The target is an aminoglycoside phosphotransferase.

Target sequence: MSDDWAIFELPGQDQVARDARDLIHRADLVRTDGWDQYRHIWSCGEVIGTALILGDRAELQRCSETTDSALERWAYDLWGIAGGQSDVDAGLQRTRAWLDSIRATR

Starting nanobody, numbered sequentially along the chain: QVQLVESGGGLVQAGGSLRLSCAASGFTNDSYLVAWFRRAPGKEREFVAAILWSSPNQFYTDSVKGRFTISRDHAKNTVSLQMNSLRPEDTAVYYCATLDLSTLSEYWGQGTRVTVSA

All structures and binding outcomes here come from computation rather than measurement.

The first candidate, bearing A97V/L104V, is predicted to stick to the target less well than the starting design, which remains the template for further edits. In the binder's CDR3, Ala97 rests against target Trp5 and Leu104 against target Met1. Valine adds bulk at the first site and shortens the reach at the second. Either could spoil the fit, but the candidate has no reliable bound model to show this.

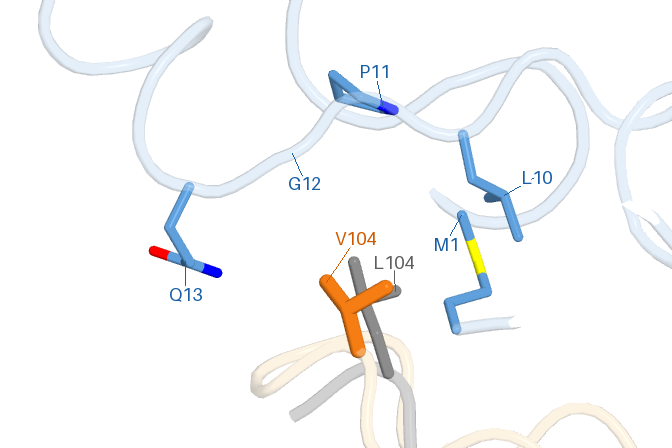
L104V near target Met1 and Leu10, with the old side chain gray, the new one orange and target residues blue. Dashes in these pictures mark polar contacts in a single prediction; only those that persist from model to model count as bonds in the text.

The L33K/F59M candidate is compared with the template, and its predicted binding is judged worse. Binder Leu33, in CDR1, touches target Trp5, Phe8 and Ala82, while Phe59, in CDR2, meets target Phe8, Ile81 and Ala82. The new contacts are uncertain, but adding a charge and removing an aromatic ring both seem ill suited to this nonpolar patch.

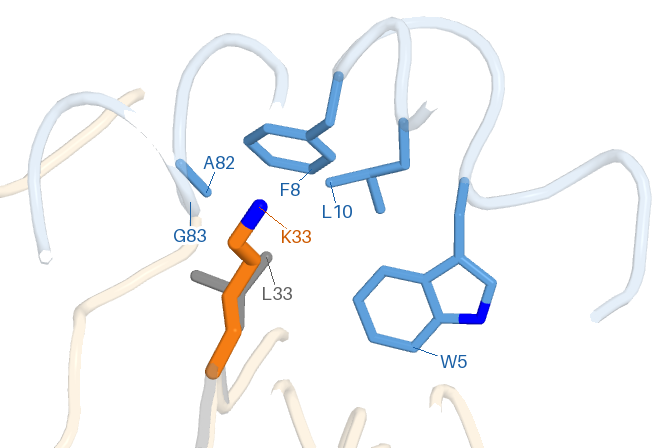
L33K overlaid on the template's pose, near target Trp5, Phe8 and Ala82.

Predicted binding after L33V/A97M/L104Y is reduced. Binder Leu33 and Ala97 both lie against target Trp5, so shrinking one and lengthening the other may distort the space that holds its indole ring. Tyrosine also brings a larger group to the site facing target Met1. Without a dependable pose, these effects remain conjecture.

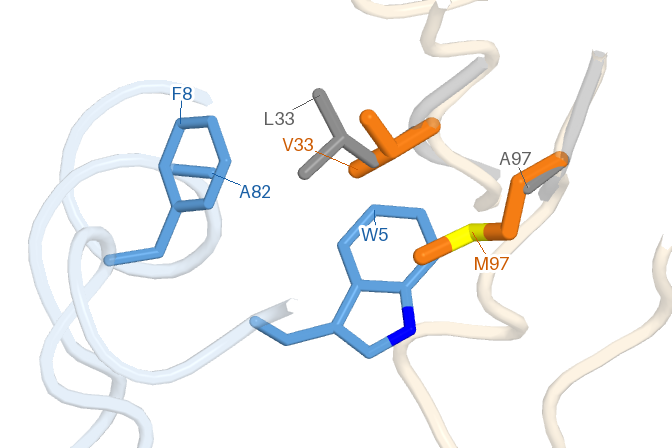
L33V/A97M overlaid on the template's pose, near target Trp5, Phe8 and Ala82.

For A35D/S55N/F59W, the computed affinity declines. Ala35 in CDR1 contacts target Trp5, where a carboxylate would probably be costly to bury. Ser55 in CDR2 makes a hydrogen bond to target Asp89 that the longer asparagine may not reproduce, and tryptophan at binder position 59 could crowd target Phe8. How this candidate would dock is unresolved.

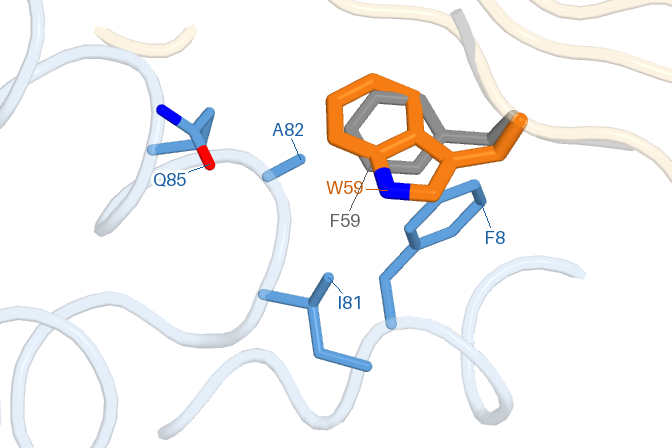
F59W overlaid on the template's pose, near target Phe8, Ile81 and Ala82.

In models of the complex, L33T/S55D binds less favorably than the template. Threonine offers less nonpolar surface than binder Leu33 to target Trp5 and Phe8. Aspartate replaces the hydrogen bond donor of binder Ser55 with a negative charge facing target Asp89. Poorer packing and repulsion are both plausible, although the candidate cannot be placed with confidence.

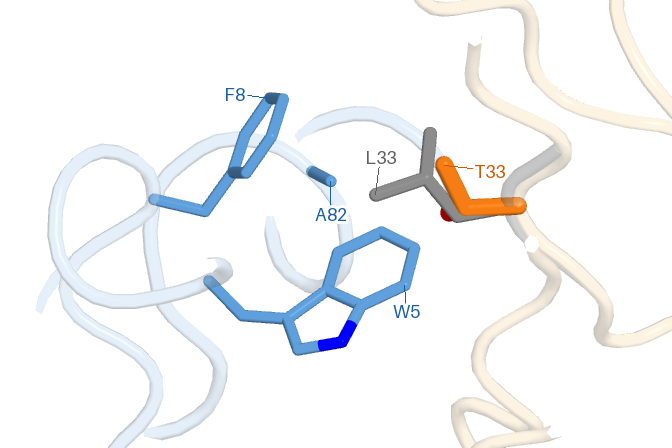
L33T overlaid on the template's pose, near target Trp5, Phe8 and Ala82.

The binder bearing N57R/L99R is expected to hold the target less well than the template. Asn57 in CDR2 touches target Gln85 and hydrogen bonds to target Asp89, while Leu99 in CDR3 nestles among target Met1, Trp5 and Leu10. Chemically, arginine seems more at home in the polar setting than in the hydrophobic one, but neither arginine is reliably located, and the paired edits cannot be separated.

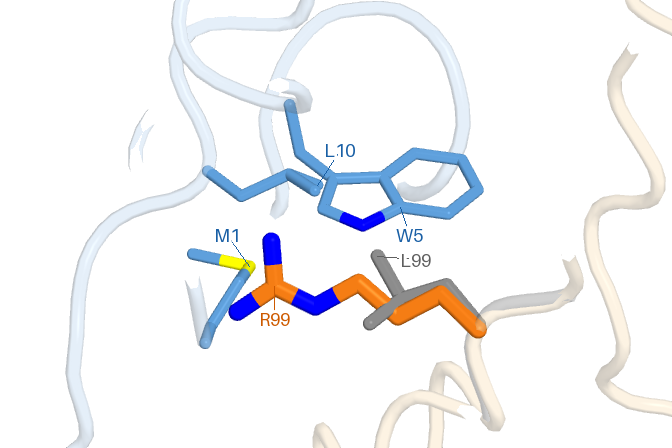
L99R overlaid on the template's pose, near target Met1, Trp5 and Leu10.

Set against the template, L52N/A97W/E106V is judged worse in predicted binding. Leu52 in CDR2 lies along target Gln85 and Ser86. Glu106 in CDR3 hydrogen bonds to target Ser2, including its backbone, and to Trp5. Valine removes a like charge near target Asp4, but its side chain cannot make those bonds, and tryptophan may be too large to replace binder Ala97 beside target Trp5. No trustworthy pose emerges to test these ideas.

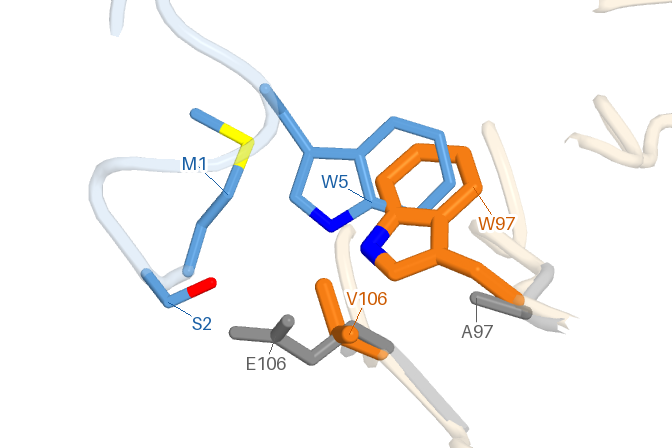
A97W/E106V overlaid on the template's pose, near target Met1, Ser2 and Trp5.

After A97G/L104K, modelled binding is weaker. Glycine deletes the methyl group that binder Ala97 presents to target Trp5 and makes the backbone more flexible. Lysine introduces a charge where binder Leu104 meets target Met1. The resulting arrangement is unclear, but candidates with larger and smaller residues at binder position 97 have now all lost, always alongside other edits.

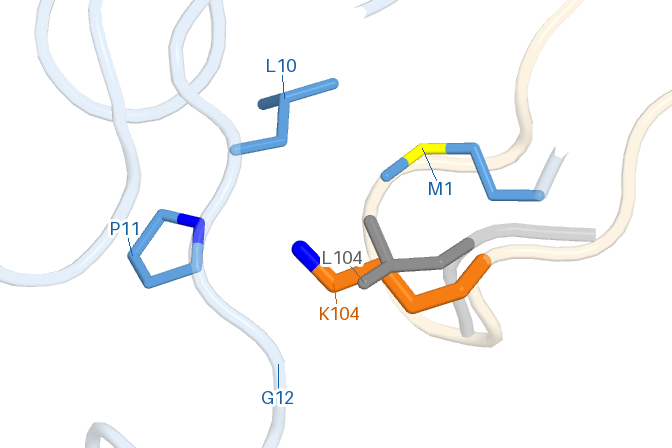
L104K overlaid on the template's pose, near target Met1 and Leu10.

For L33M/A35I/L52S, the predicted affinity falls. The two CDR1 edits reshape the surface against target Trp5, and serine shortens the CDR2 side chain that covers target Gln85 and Ser86. Crowding at the first site or lost packing at the second could be responsible, though the model is too uncertain to say. The starting design is still the template.

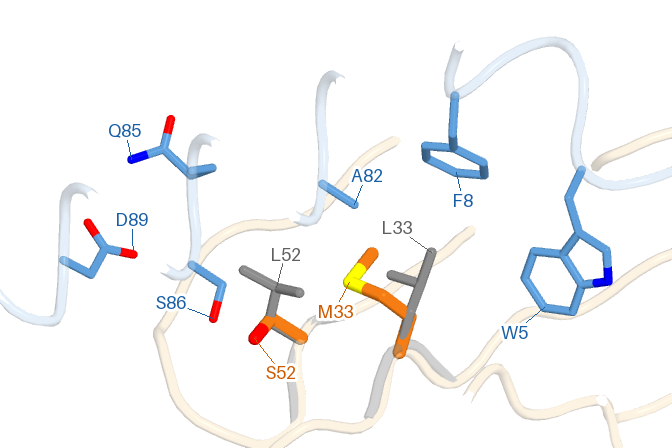
L33M/L52S overlaid on the template's pose, near target Trp5, Phe8, Gln85 and Ser86.

In the computed complex, N57R/S102N binds more favorably than the template. Binder Arg57 keeps the contact with target Gln85, although the asparagine's hydrogen bond to target Asp89 is gone. In CDR3, Ser102 only grazes target Arg94, whereas Asn102 makes a backbone hydrogen bond to it. That bond may contribute, but neither edit is tested alone. Since Arg57 is tolerated here, L99R becomes the likelier cause of the earlier N57R/L99R loss. Both new edits enter the template.

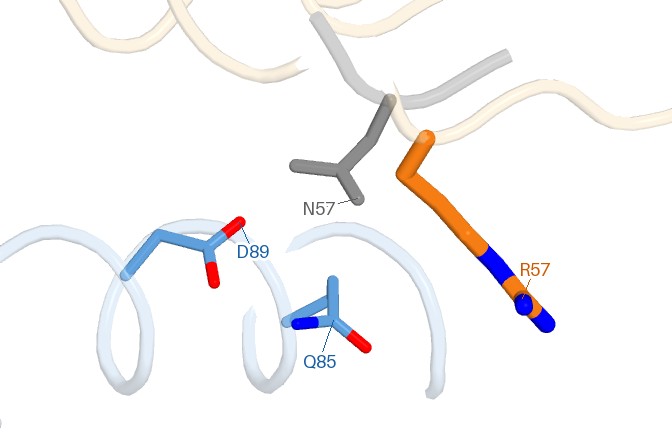
N57R beside target Gln85 and Asp89.

The binder bearing R57Y/N102T is predicted to stick far less well than this new template. Tyrosine puts a rigid, neutral ring in place of the flexible cation beside target Gln85. Threonine, branched close to the main chain, might disturb the loop shape behind the backbone bond to target Arg94. No convincing pose supports either explanation, and the template keeps Arg57 and Asn102.

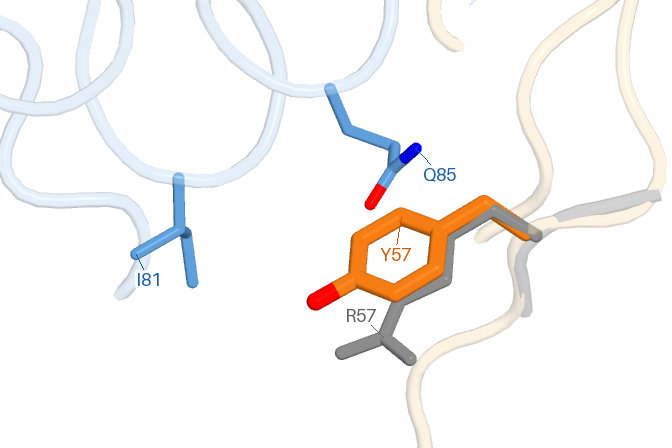
R57Y overlaid on the template's pose, near target Ile81 and Gln85.

The F59P/L99Y candidate is weighed against the template, and its computed binding is far worse. Proline removes the binder ring that meets target Phe8 and may distort the local backbone. Tyrosine demands more room than binder Leu99 among target Met1, Trp5 and Leu10. Both hydrophobic patches may suffer at once, though the new contacts cannot be established.

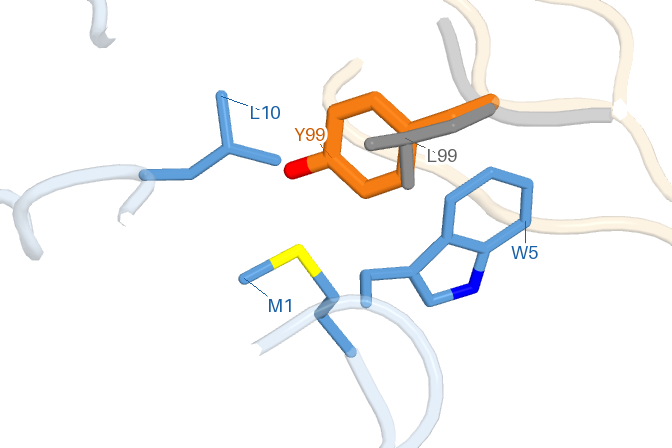
L99Y overlaid on the template's pose, near target Met1, Trp5 and Leu10.

Predicted binding after S31N/L52I/L104I is improved. In CDR1, Ser31 scarcely reaches target Ser86, but the longer Asn31 hydrogen bonds to it. Binder Ile52 retains target Gln85 and Ser86 and adds Ala82, while binder Ile104 stays against target Met1. Nearby, binder Glu106 trades packing against target Ser2 for packing against Trp5. An added polar bond and a reshaping of nonpolar side chains at constant size may together explain the gain. All three edits are carried forward.

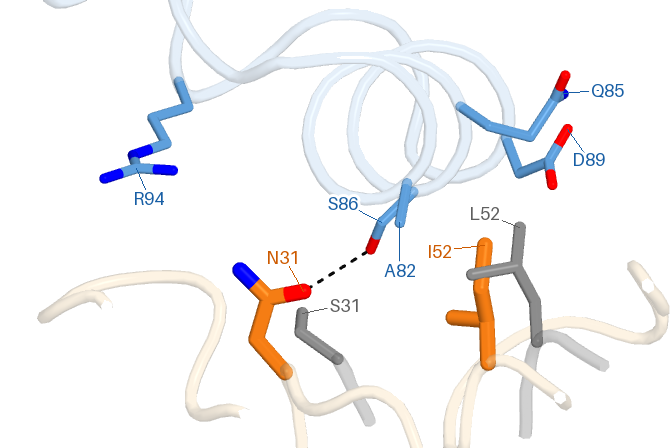
S31N/L52I beside target Ala82, Gln85 and Ser86.

For I52V/F59Q/I104W, the expected affinity drops steeply. Valine trims the binder side chain spanning target Ala82, Gln85 and Ser86, and glutamine offers a polar amide to target Phe8 in place of an aromatic partner. Tryptophan adds considerable bulk near target Met1. Any of these could impair packing, but the candidate's position on the target is ill defined.

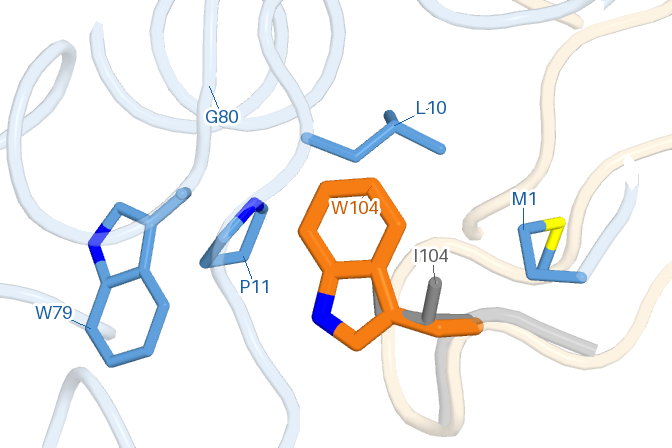
I104W overlaid on the template's pose, near target Met1, Leu10 and Trp79.

When modelled with the target, S55G/I104L/E106D binds far less favorably than the template. Binder Gly55 loses the serine's hydrogen bond to target Asp89 and hardly contacts it. Binder Leu104 lies against target Leu10 instead of Met1, while binder Asp106 preserves the glutamate's contacts, including the hydrogen bonds to target Ser2 and Trp5. Binder Phe59 picks up a contact with target Ala82. The missing serine hydroxyl is the most visible explanation, although the other edits may share the cost.

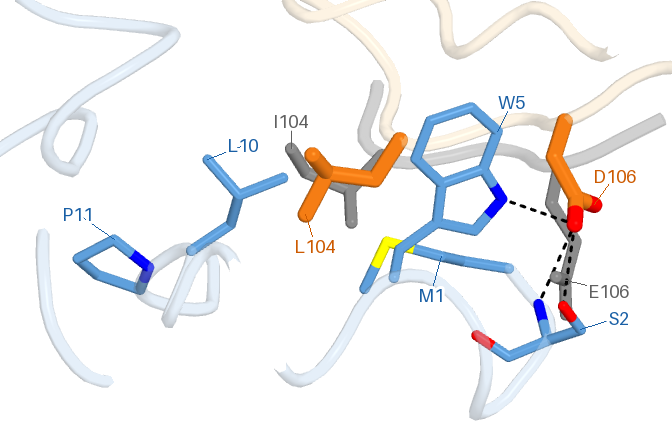
I104L/E106D beside target Met1, Ser2, Trp5 and Leu10.

The binder bearing L99R/I104G/E106D is predicted to grip the target far more weakly than the template. Arginine again brings charge among target Met1, Trp5 and Leu10, and glycine strips away another side chain that covers Met1. Binder Asp106 keeps its hydrogen bonds in the preceding candidate, so suspicion falls more on the lost hydrophobic packing, though there is no secure pose to inspect.

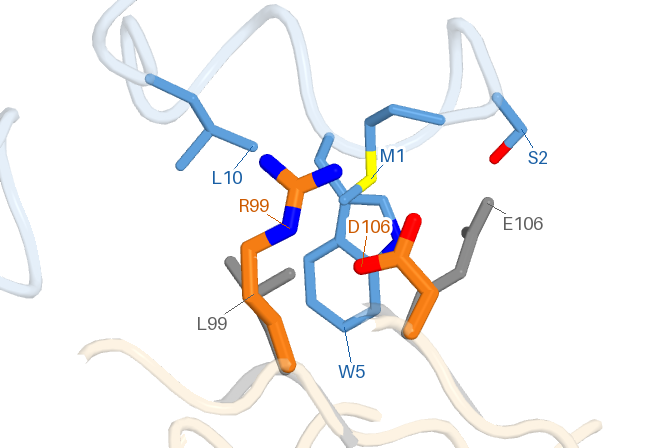
L99R/E106D overlaid on the template's pose, near target Met1, Ser2, Trp5 and Leu10.

The Q58T/T98V candidate is compared with the template, and its predicted binding is judged better. Position 58 in CDR2 makes no consistent target contact with either side chain, and position 98 in CDR3 only brushes target Trp5 before and after. The contacts do not explain the gain. An indirect effect on the neighboring binder residues is possible, and both edits are kept.

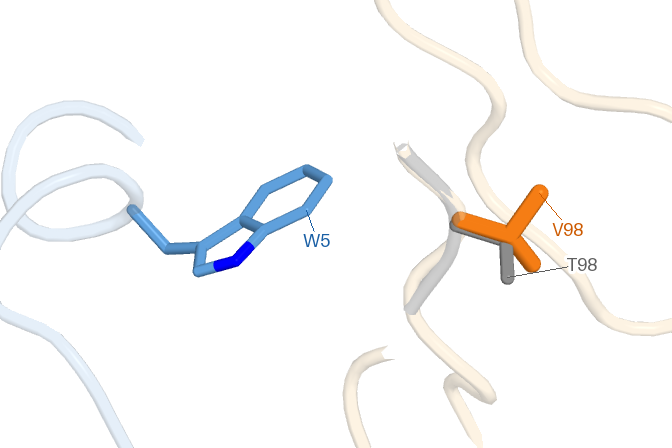
T98V near target Trp5.

This candidate is the best overall, carrying S31N/L52I/N57R/Q58T/T98V/S102N/L104I. Its predicted binding is far better than that of the starting design, and its interface is modelled with moderate confidence.

Final sequence: QVQLVESGGGLVQAGGSLRLSCAASGFTNDNYLVAWFRRAPGKEREFVAAIIWSSPRTFYTDSVKGRFTISRDHAKNTVSLQMNSLRPEDTAVYYCAVLDLNTISEYWGQGTRVTVSA

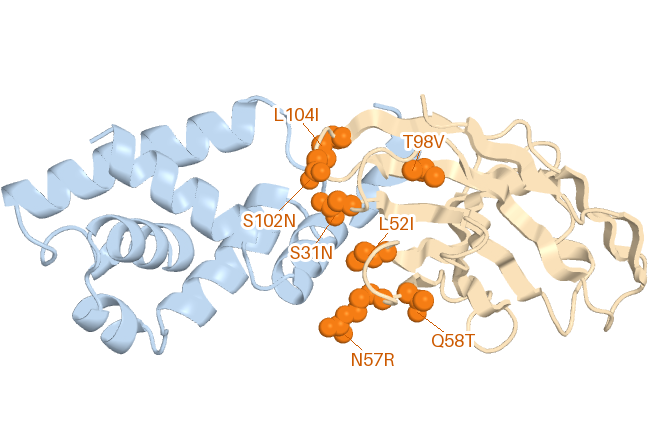
The whole final complex, with the target pale blue, the binder pale orange and side chains that differ from the start as orange spheres.

The predictions favor a closely fitted nonpolar surface around target Trp5 and Phe8. The binder supplies it with small Ala35 and Ala97, aliphatic Leu33 and Leu99, and aromatic Phe37, Phe47 and Phe59. Isoleucines at binder positions 52 and 104 extend the packing to the target helix around Ala82 and to target Met1 and Leu10, respectively.

Around this core, the models favor matched polar partners. Binder Glu106 hydrogen bonds to target Ser2 and Trp5, binder Asn31 to target Ser86, and binder Ser55 to target Asp89. In the final model, binder Arg45 and Arg57 form salt bridges with target Asp4 and Asp89, respectively, and binder Leu101 and Asn102 make backbone hydrogen bonds to target Arg94.

Because every candidate combines edits, the cautions are inferences. The predictions disfavor charge at binder positions 33, 35, 99 and 104, size changes beside target Trp5, and loss of the binder's Phe59 ring or Ser55 hydroxyl. They favor keeping the core intact while refining shape and hydrogen bonding at its edges.